Target, a restriction endonuclease domain-containing protein from Bacillota: MAEEKATVGGKYLEYKGKPLVREGDTICYGDMTDKYVLILEIMSYKEVDGVSVPDDIFIQIINPKNSGDIKNQGSKKGLYDAMGIGLVWLERALM

Starting nanobody: QLQLVESGGGLVQPGGSLRLSCEASGFTVSSYAVYWYRQAPGKQRELVAFINSIGSIYYADSVKGRFTISRDNAKNTVYLQMNSLRPEDTAIYYCAKLNREGGPGTFYWGKGTPVTVSS

The site lies mostly on the target's strands, where hydrophobic I39, Y45, F58 and I62 sit among polar E23, T26, E41 and Q60; loops contribute D25, M43 and S67. The nanobody's CDR2 lies against target E41, F58 and Q60, while CDR3 reaches target D25 and Y45. All structures and outcomes here are model predictions, untested by experiment.

## Trial 1: Y58→M

Binder Y58, in CDR2, rests against target F58. Compared with the starting design, the methionine variant is predicted to bind tighter, and it becomes the parent, the design on which further mutations are made. M58 keeps the same partner, so perhaps its flexible side chain simply fits the ring better.

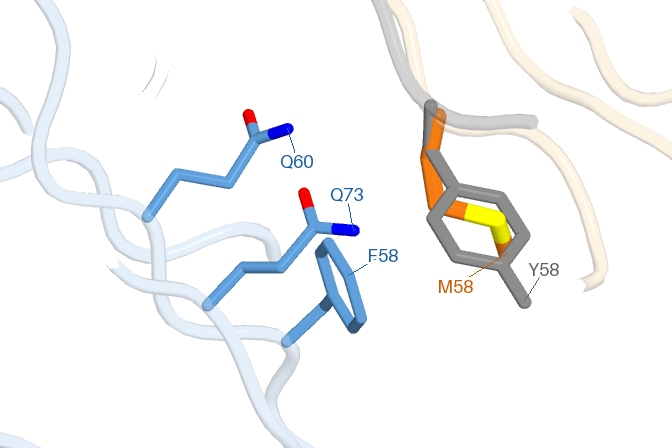
Y58→M near target F58, Q60 and Q73, with the old side chain gray, the new one orange and target residues blue. Here and below, any dashes link polar atoms that lie close in one sampled model; the text counts only contacts that most of the models share.

## Trial 2: N52→Y

Binder N52, also in CDR2, hydrogen-bonds to target E41. With tyrosine there, predicted binding deteriorates sharply, and the parent stays. The variant cannot be placed reliably, but a bulky ring probably cannot reproduce the short amide's bond.

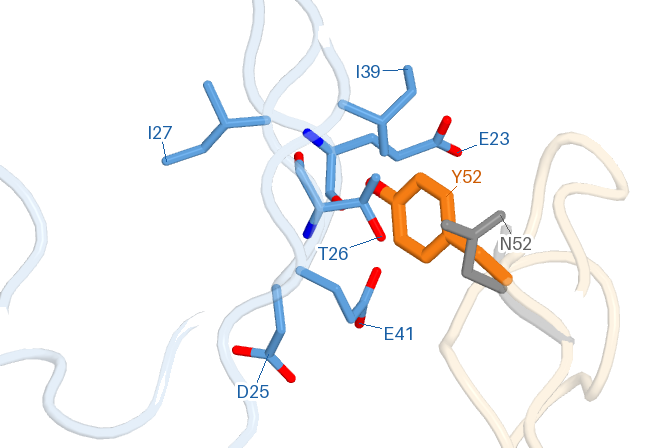
N52→Y overlaid on the parent's pose, near target E23, T26, I39 and E41.

## Trial 3: N52→S, S53→F, R100→K, G103→R

In CDR2, N52 bonds to target E41 and S53 touches target E23. In CDR3, R100 forms a salt bridge with target D25 and both bonds to and lies against Y45, though it sits near the target's positive R22. Binder G103 grazes target Y45, K46 and E47.

The takeaway is a large predicted loss, so none is kept. With no dependable pose, the blame cannot be assigned, although disturbing the bond to target E41 is a candidate.

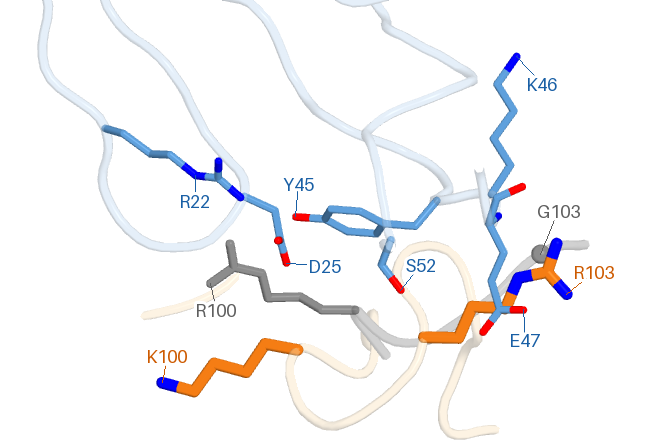
R100→K and G103→R overlaid on the parent's pose, near target R22, D25, Y45 and E47.

## Trial 4: F50→L, L98→I

Binder F50 covers target E41, M43 and F58, while binder L98 lies against target D25 and I42 through Y45. Following these mutations, the modelled complex shows severely impaired binding, and both are dropped. The new geometry is uncertain. Both replacements are still hydrophobic, which suggests that shape matters at one or both positions.

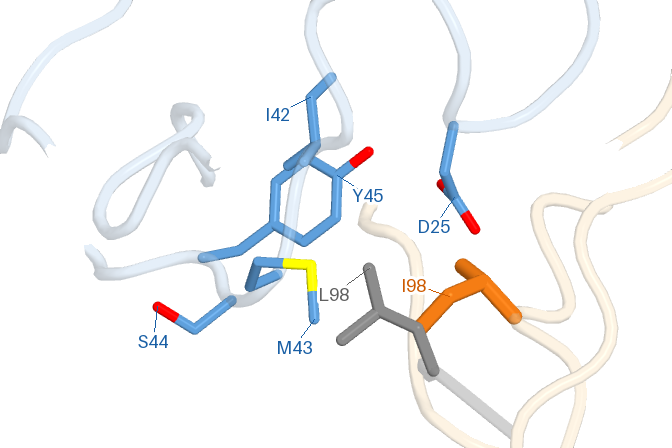
L98→I beside target D25 and I42 through Y45.

## Trial 5: S53→M, F107→V

Binder S53 contacts target E23, and F107 in CDR3 just brushes target M43. The pair seems to hurt predicted binding, so the parent stands.

M53 still meets target E23, while V107 has no lasting contact. Binder R100 loses its hold on target Y45, leaves R22 and settles against G24, and binder P104 gains target S52. That CDR3 rearrangement may be the cost, but neither mutation is isolated.

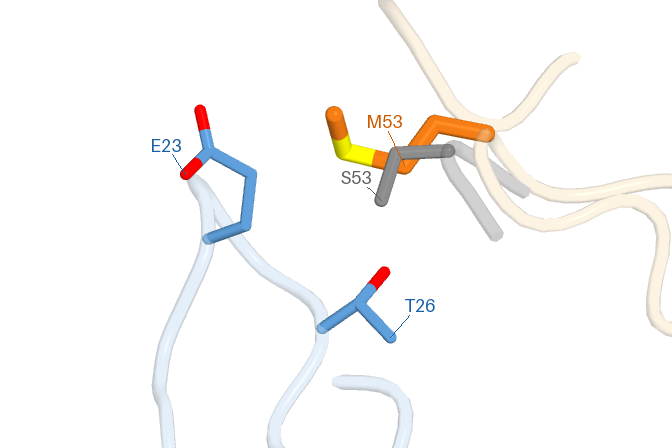
S53→M beside target E23 and T26.

## Trial 6: G102→R

Binder G102, in CDR3, only skims target Y45, K46 and S52. Against the parent, the variant is predicted to bind far more weakly and is set aside. No trustworthy pose emerges, and such light contacts do not explain the loss. Arginine may suit the shape or charge of this particular loop sequence poorly.

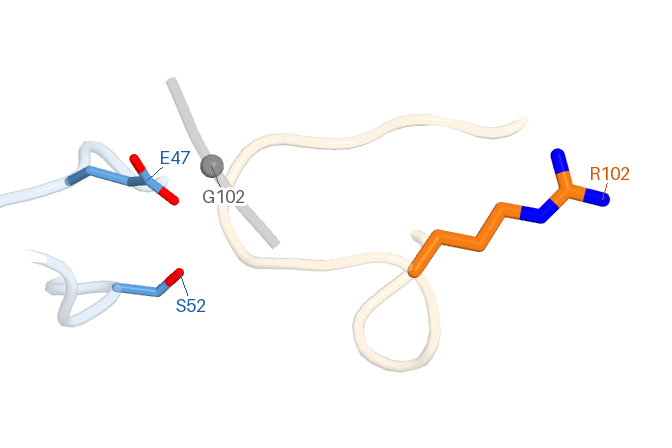
G102→R overlaid on the parent's pose, near target E47 and S52.

## Trial 7: I57→L, R100→F, E101→P, G102→E

The backbone of binder I57 bonds to target Q60, and binder R100 engages target D25 and Y45. Binder E101 and G102 graze target S52, with G102 also brushing Y45 and K46.

Computed binding deteriorates steeply, leaving the parent in place. The variant has no well-defined pose. Adding a proline and removing its neighboring glycine could distort CDR3, and phenylalanine cannot form a salt bridge, but these effects cannot be separated.

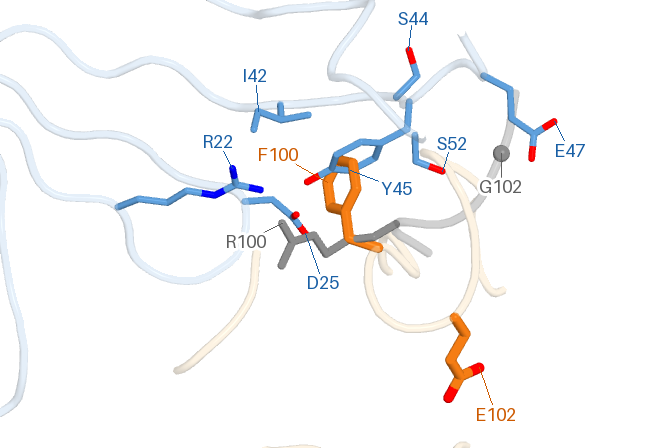
R100→F and G102→E overlaid on the parent's pose, near target R22, D25, Y45 and S52.

## Trial 8: T106→N

Binder T106 makes only glancing contact with target Y45. The upshot is much poorer predicted binding, so threonine stays. The variant's placement is unreliable, and the contacts offer no explanation; the β-branched threonine may help shape CDR3.

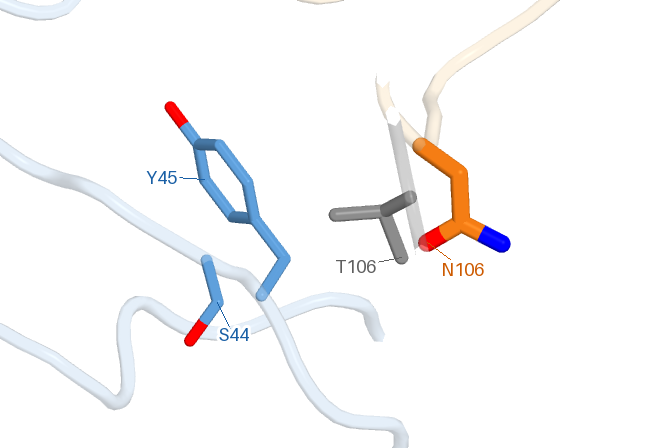
T106→N overlaid on the parent's pose, near target S44 and Y45.

## Trial 9: M58→Y, G102→R, T106→N, F107→Y

Binder M58 rests on target F58. The others touch lightly: G102 at target Y45, K46 and S52, T106 at target Y45, and F107 at target M43.

After these mutations, the complex shows greatly impaired predicted binding and no credible pose, and none is retained. Y58, R102 and N106 have each fared worse in single comparisons, so the result says little about Y107.

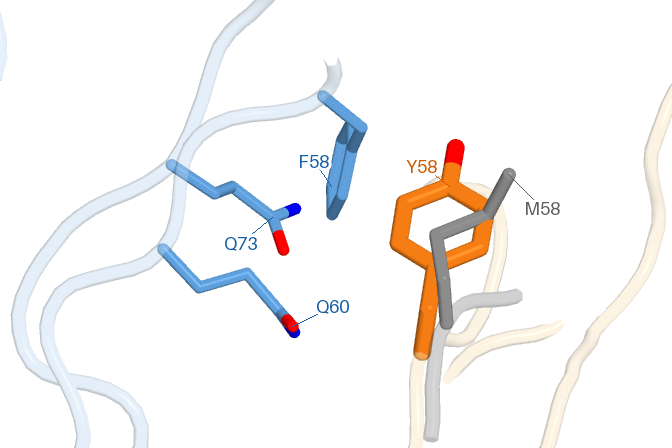
M58→Y near target F58, Q60 and Q73.

## Trial 10: S53→I, P104→R

Binder S53 sits against target E23, and in this parent P104 only grazes target Y45. The pair seems to help predicted binding and becomes the new parent.

I53 lies against both target E23 and T26, R104 just reaches target S52, and binder R100 loses its hydrogen bond to target Y45. Isoleucine covering the nonpolar parts of its two partners is a plausible source of the gain, though this trial alone cannot show it.

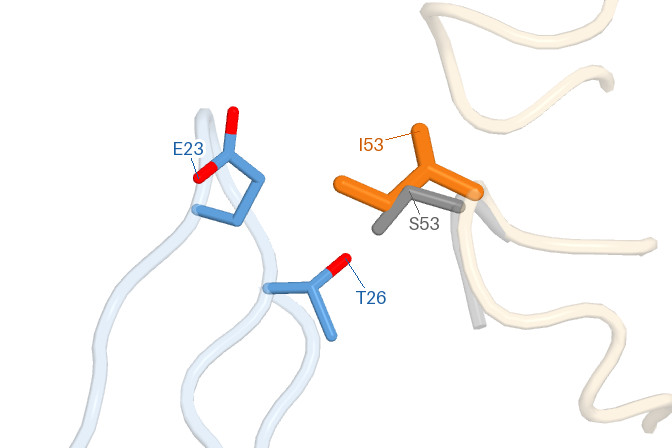
S53→I beside target E23 and T26.

## Trial 11: S56→Y, G105→H

Binder S56 hydrogen-bonds to target Q60, and binder G105 pairs backbone to backbone with target Y45. The variant is expected to bind more weakly than the parent and is dropped.

Y56 now leans on target I39, I62 and S67, and H105 on target Y45, while binder R100 moves off target Y45 and R22. Both hydrogen bonds are gone, and the added packing apparently does not repay them.

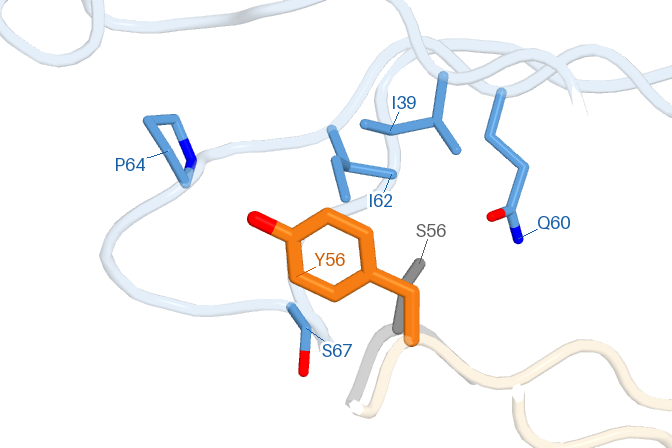
S56→Y near target I39, Q60, I62 and S67.

## Trial 12: S56→D

Here binder S56, the partner of target Q60, changes alone. Predicted binding falls far below the parent's, so serine remains. There is no reliable pose, but a charge may be costly near target I39 and I62. Taken with the tyrosine variant, this suggests a preference for a small, neutral hydrogen-bonding group.

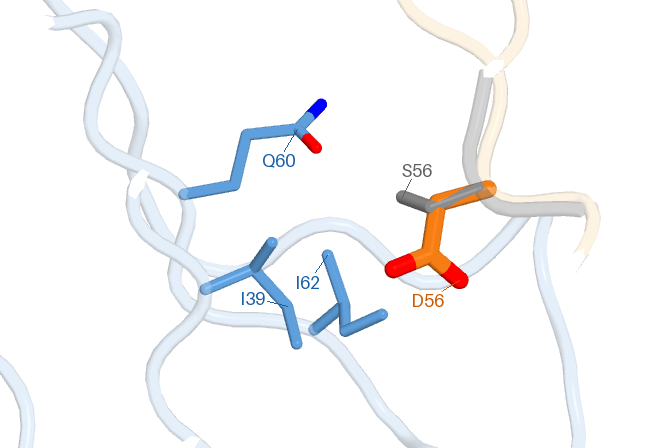
S56→D overlaid on the parent's pose, near target I39, Q60 and I62.

## Trial 13: S31→T, E101→G, G102→R, R104→E

In this parent, S31 in CDR1 and E101 and G102 in CDR3 make no persistent target contact, and R104 skims target S52. The takeaway is improved predicted binding, and all four carry forward.

The contacts hardly change and do not explain the gain. Notably, G102→R, so damaging earlier, is tolerated here. A glycine next door or the acid at binder position 104 might accommodate it, but no single mutation can take the credit.

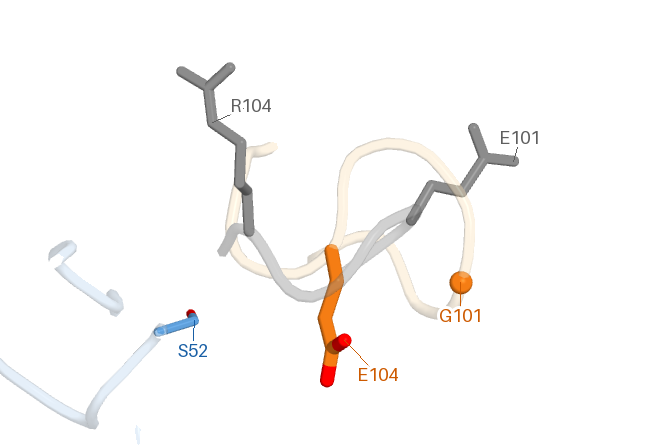
R104→E and E101→G with target S52.

## Trial 14: E104→P

Binder E104 makes only slight contact with target S52. With the original proline restored, the complex shows impaired predicted binding, so glutamate stays. P104 does rest against target K46, so an extra contact need not help. Glutamate may instead suit this loop's charge or backbone shape.

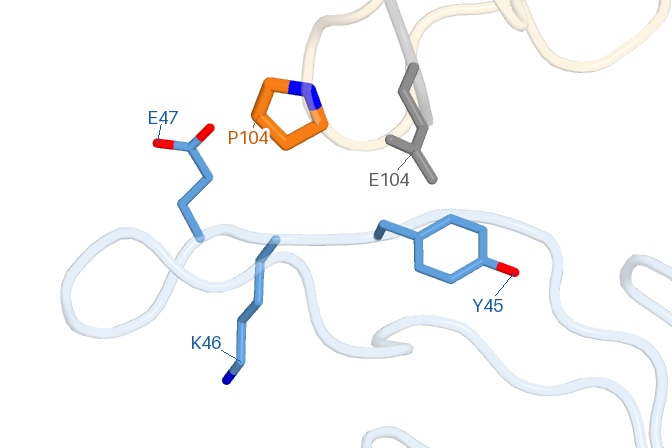
E104→P near target Y45, K46 and E47, with the parent overlaid on the variant's pose.

## Trial 15: I57→T

Binder I57 bonds to target Q60 through its backbone. The mutation seems not to matter for predicted binding, and the parent is kept. T57 makes the same bond, which probably explains why the side chain counts for little.

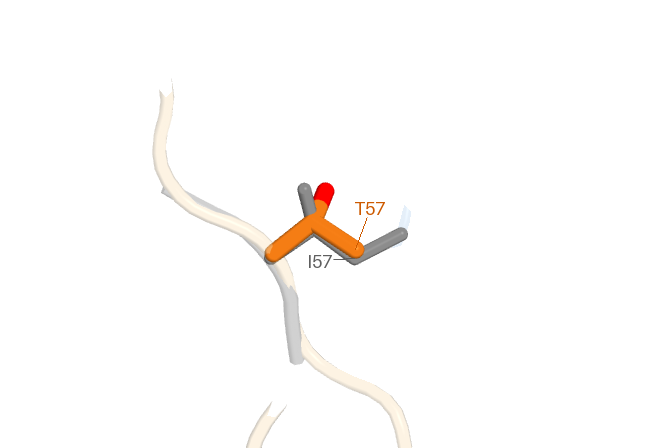
I57→T, with no target residue close enough to draw.

## Trial 16: I57→R, R100→N

Binder I57 has its backbone bond to target Q60, while R100 by now only brushes target G24 and D25. Variant and parent are predicted to bind about equally, so the parent stays.

R57 preserves the backbone bond, N100 contacts and hydrogen-bonds to target D25, and the backbone of binder G103 gains a bond to target S52. These new bonds may merely replace ones made with water.

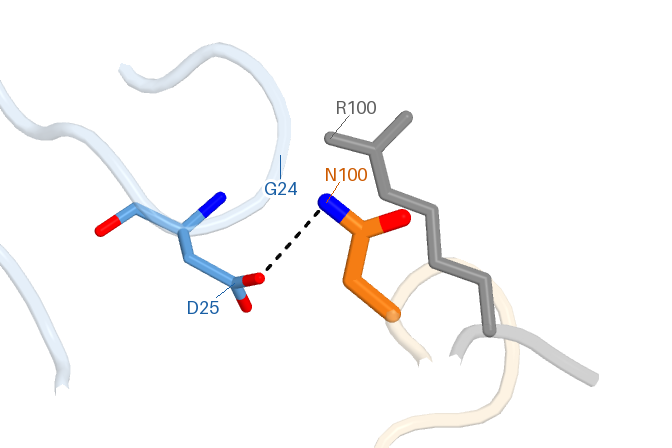
R100→N beside target G24 and D25.

## Trial 17: I53→S, E104→P

Binder I53 covers target E23 and T26, and E104 grazes target S52. Modelled binding deteriorates sharply, and neither reversion is kept.

S53 scarcely reaches its two partners, while P104 lies against target E47. Because the loss is greater than with E104→P alone, the isoleucine's packing probably contributes in its own right.

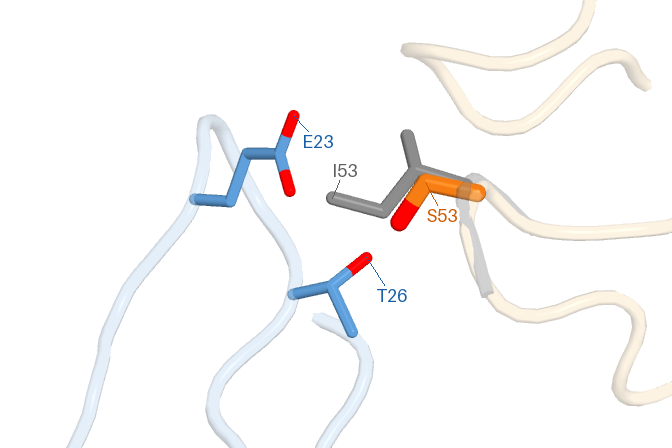
I53→S beside target E23 and T26.

## What this target wants

The best design comes from trial 13 and is predicted to bind far better than the start, with a confidently modelled interface. It carries S31→T, S53→I, Y58→M, E101→G, G102→R and P104→E.

Final nanobody: QLQLVESGGGLVQPGGSLRLSCEASGFTVSTYAVYWYRQAPGKQRELVAFINIIGSIMYADSVKGRFTISRDNAKNTVYLQMNSLRPEDTAIYYCAKLNRGRGEGTFYWGKGTPVTVSS

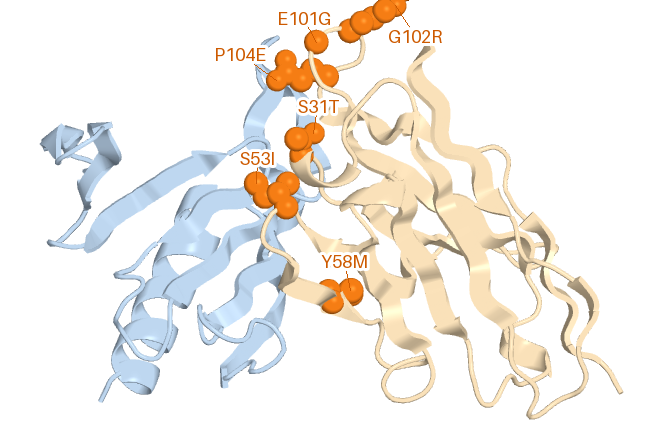
The final complex, with the target pale blue, the binder pale orange and side chains that differ from the start as orange spheres.

The predictions favor an interface carried mainly by CDR2, with closely fitted hydrophobic side chains. Binder F50, L98 and Y35 surround target M43, and binder I54 meets target C28 and I39, although Y35 and I54 are never varied. Methionine is preferred to tyrosine at binder position 58, against target F58, and isoleucine to serine at position 53, against target E23 and T26.

They also favor small, neutral polar residues for the hydrogen bonds from binder N52 to target E41 and from binder S56 to target Q60. Binder G55 and I57 add backbone bonds to target S67 and Q60, and position 57 accepts quite different side chains.

The predictions argue against bulky rings at binder positions 52 and 56, an acid at 56, asparagine at 106, and reshaping F50 and L98 together. Binder residues 101 to 104 hardly touch the target in the final design, yet changes there shift predicted binding, so they are best judged in combination and with the whole loop in view.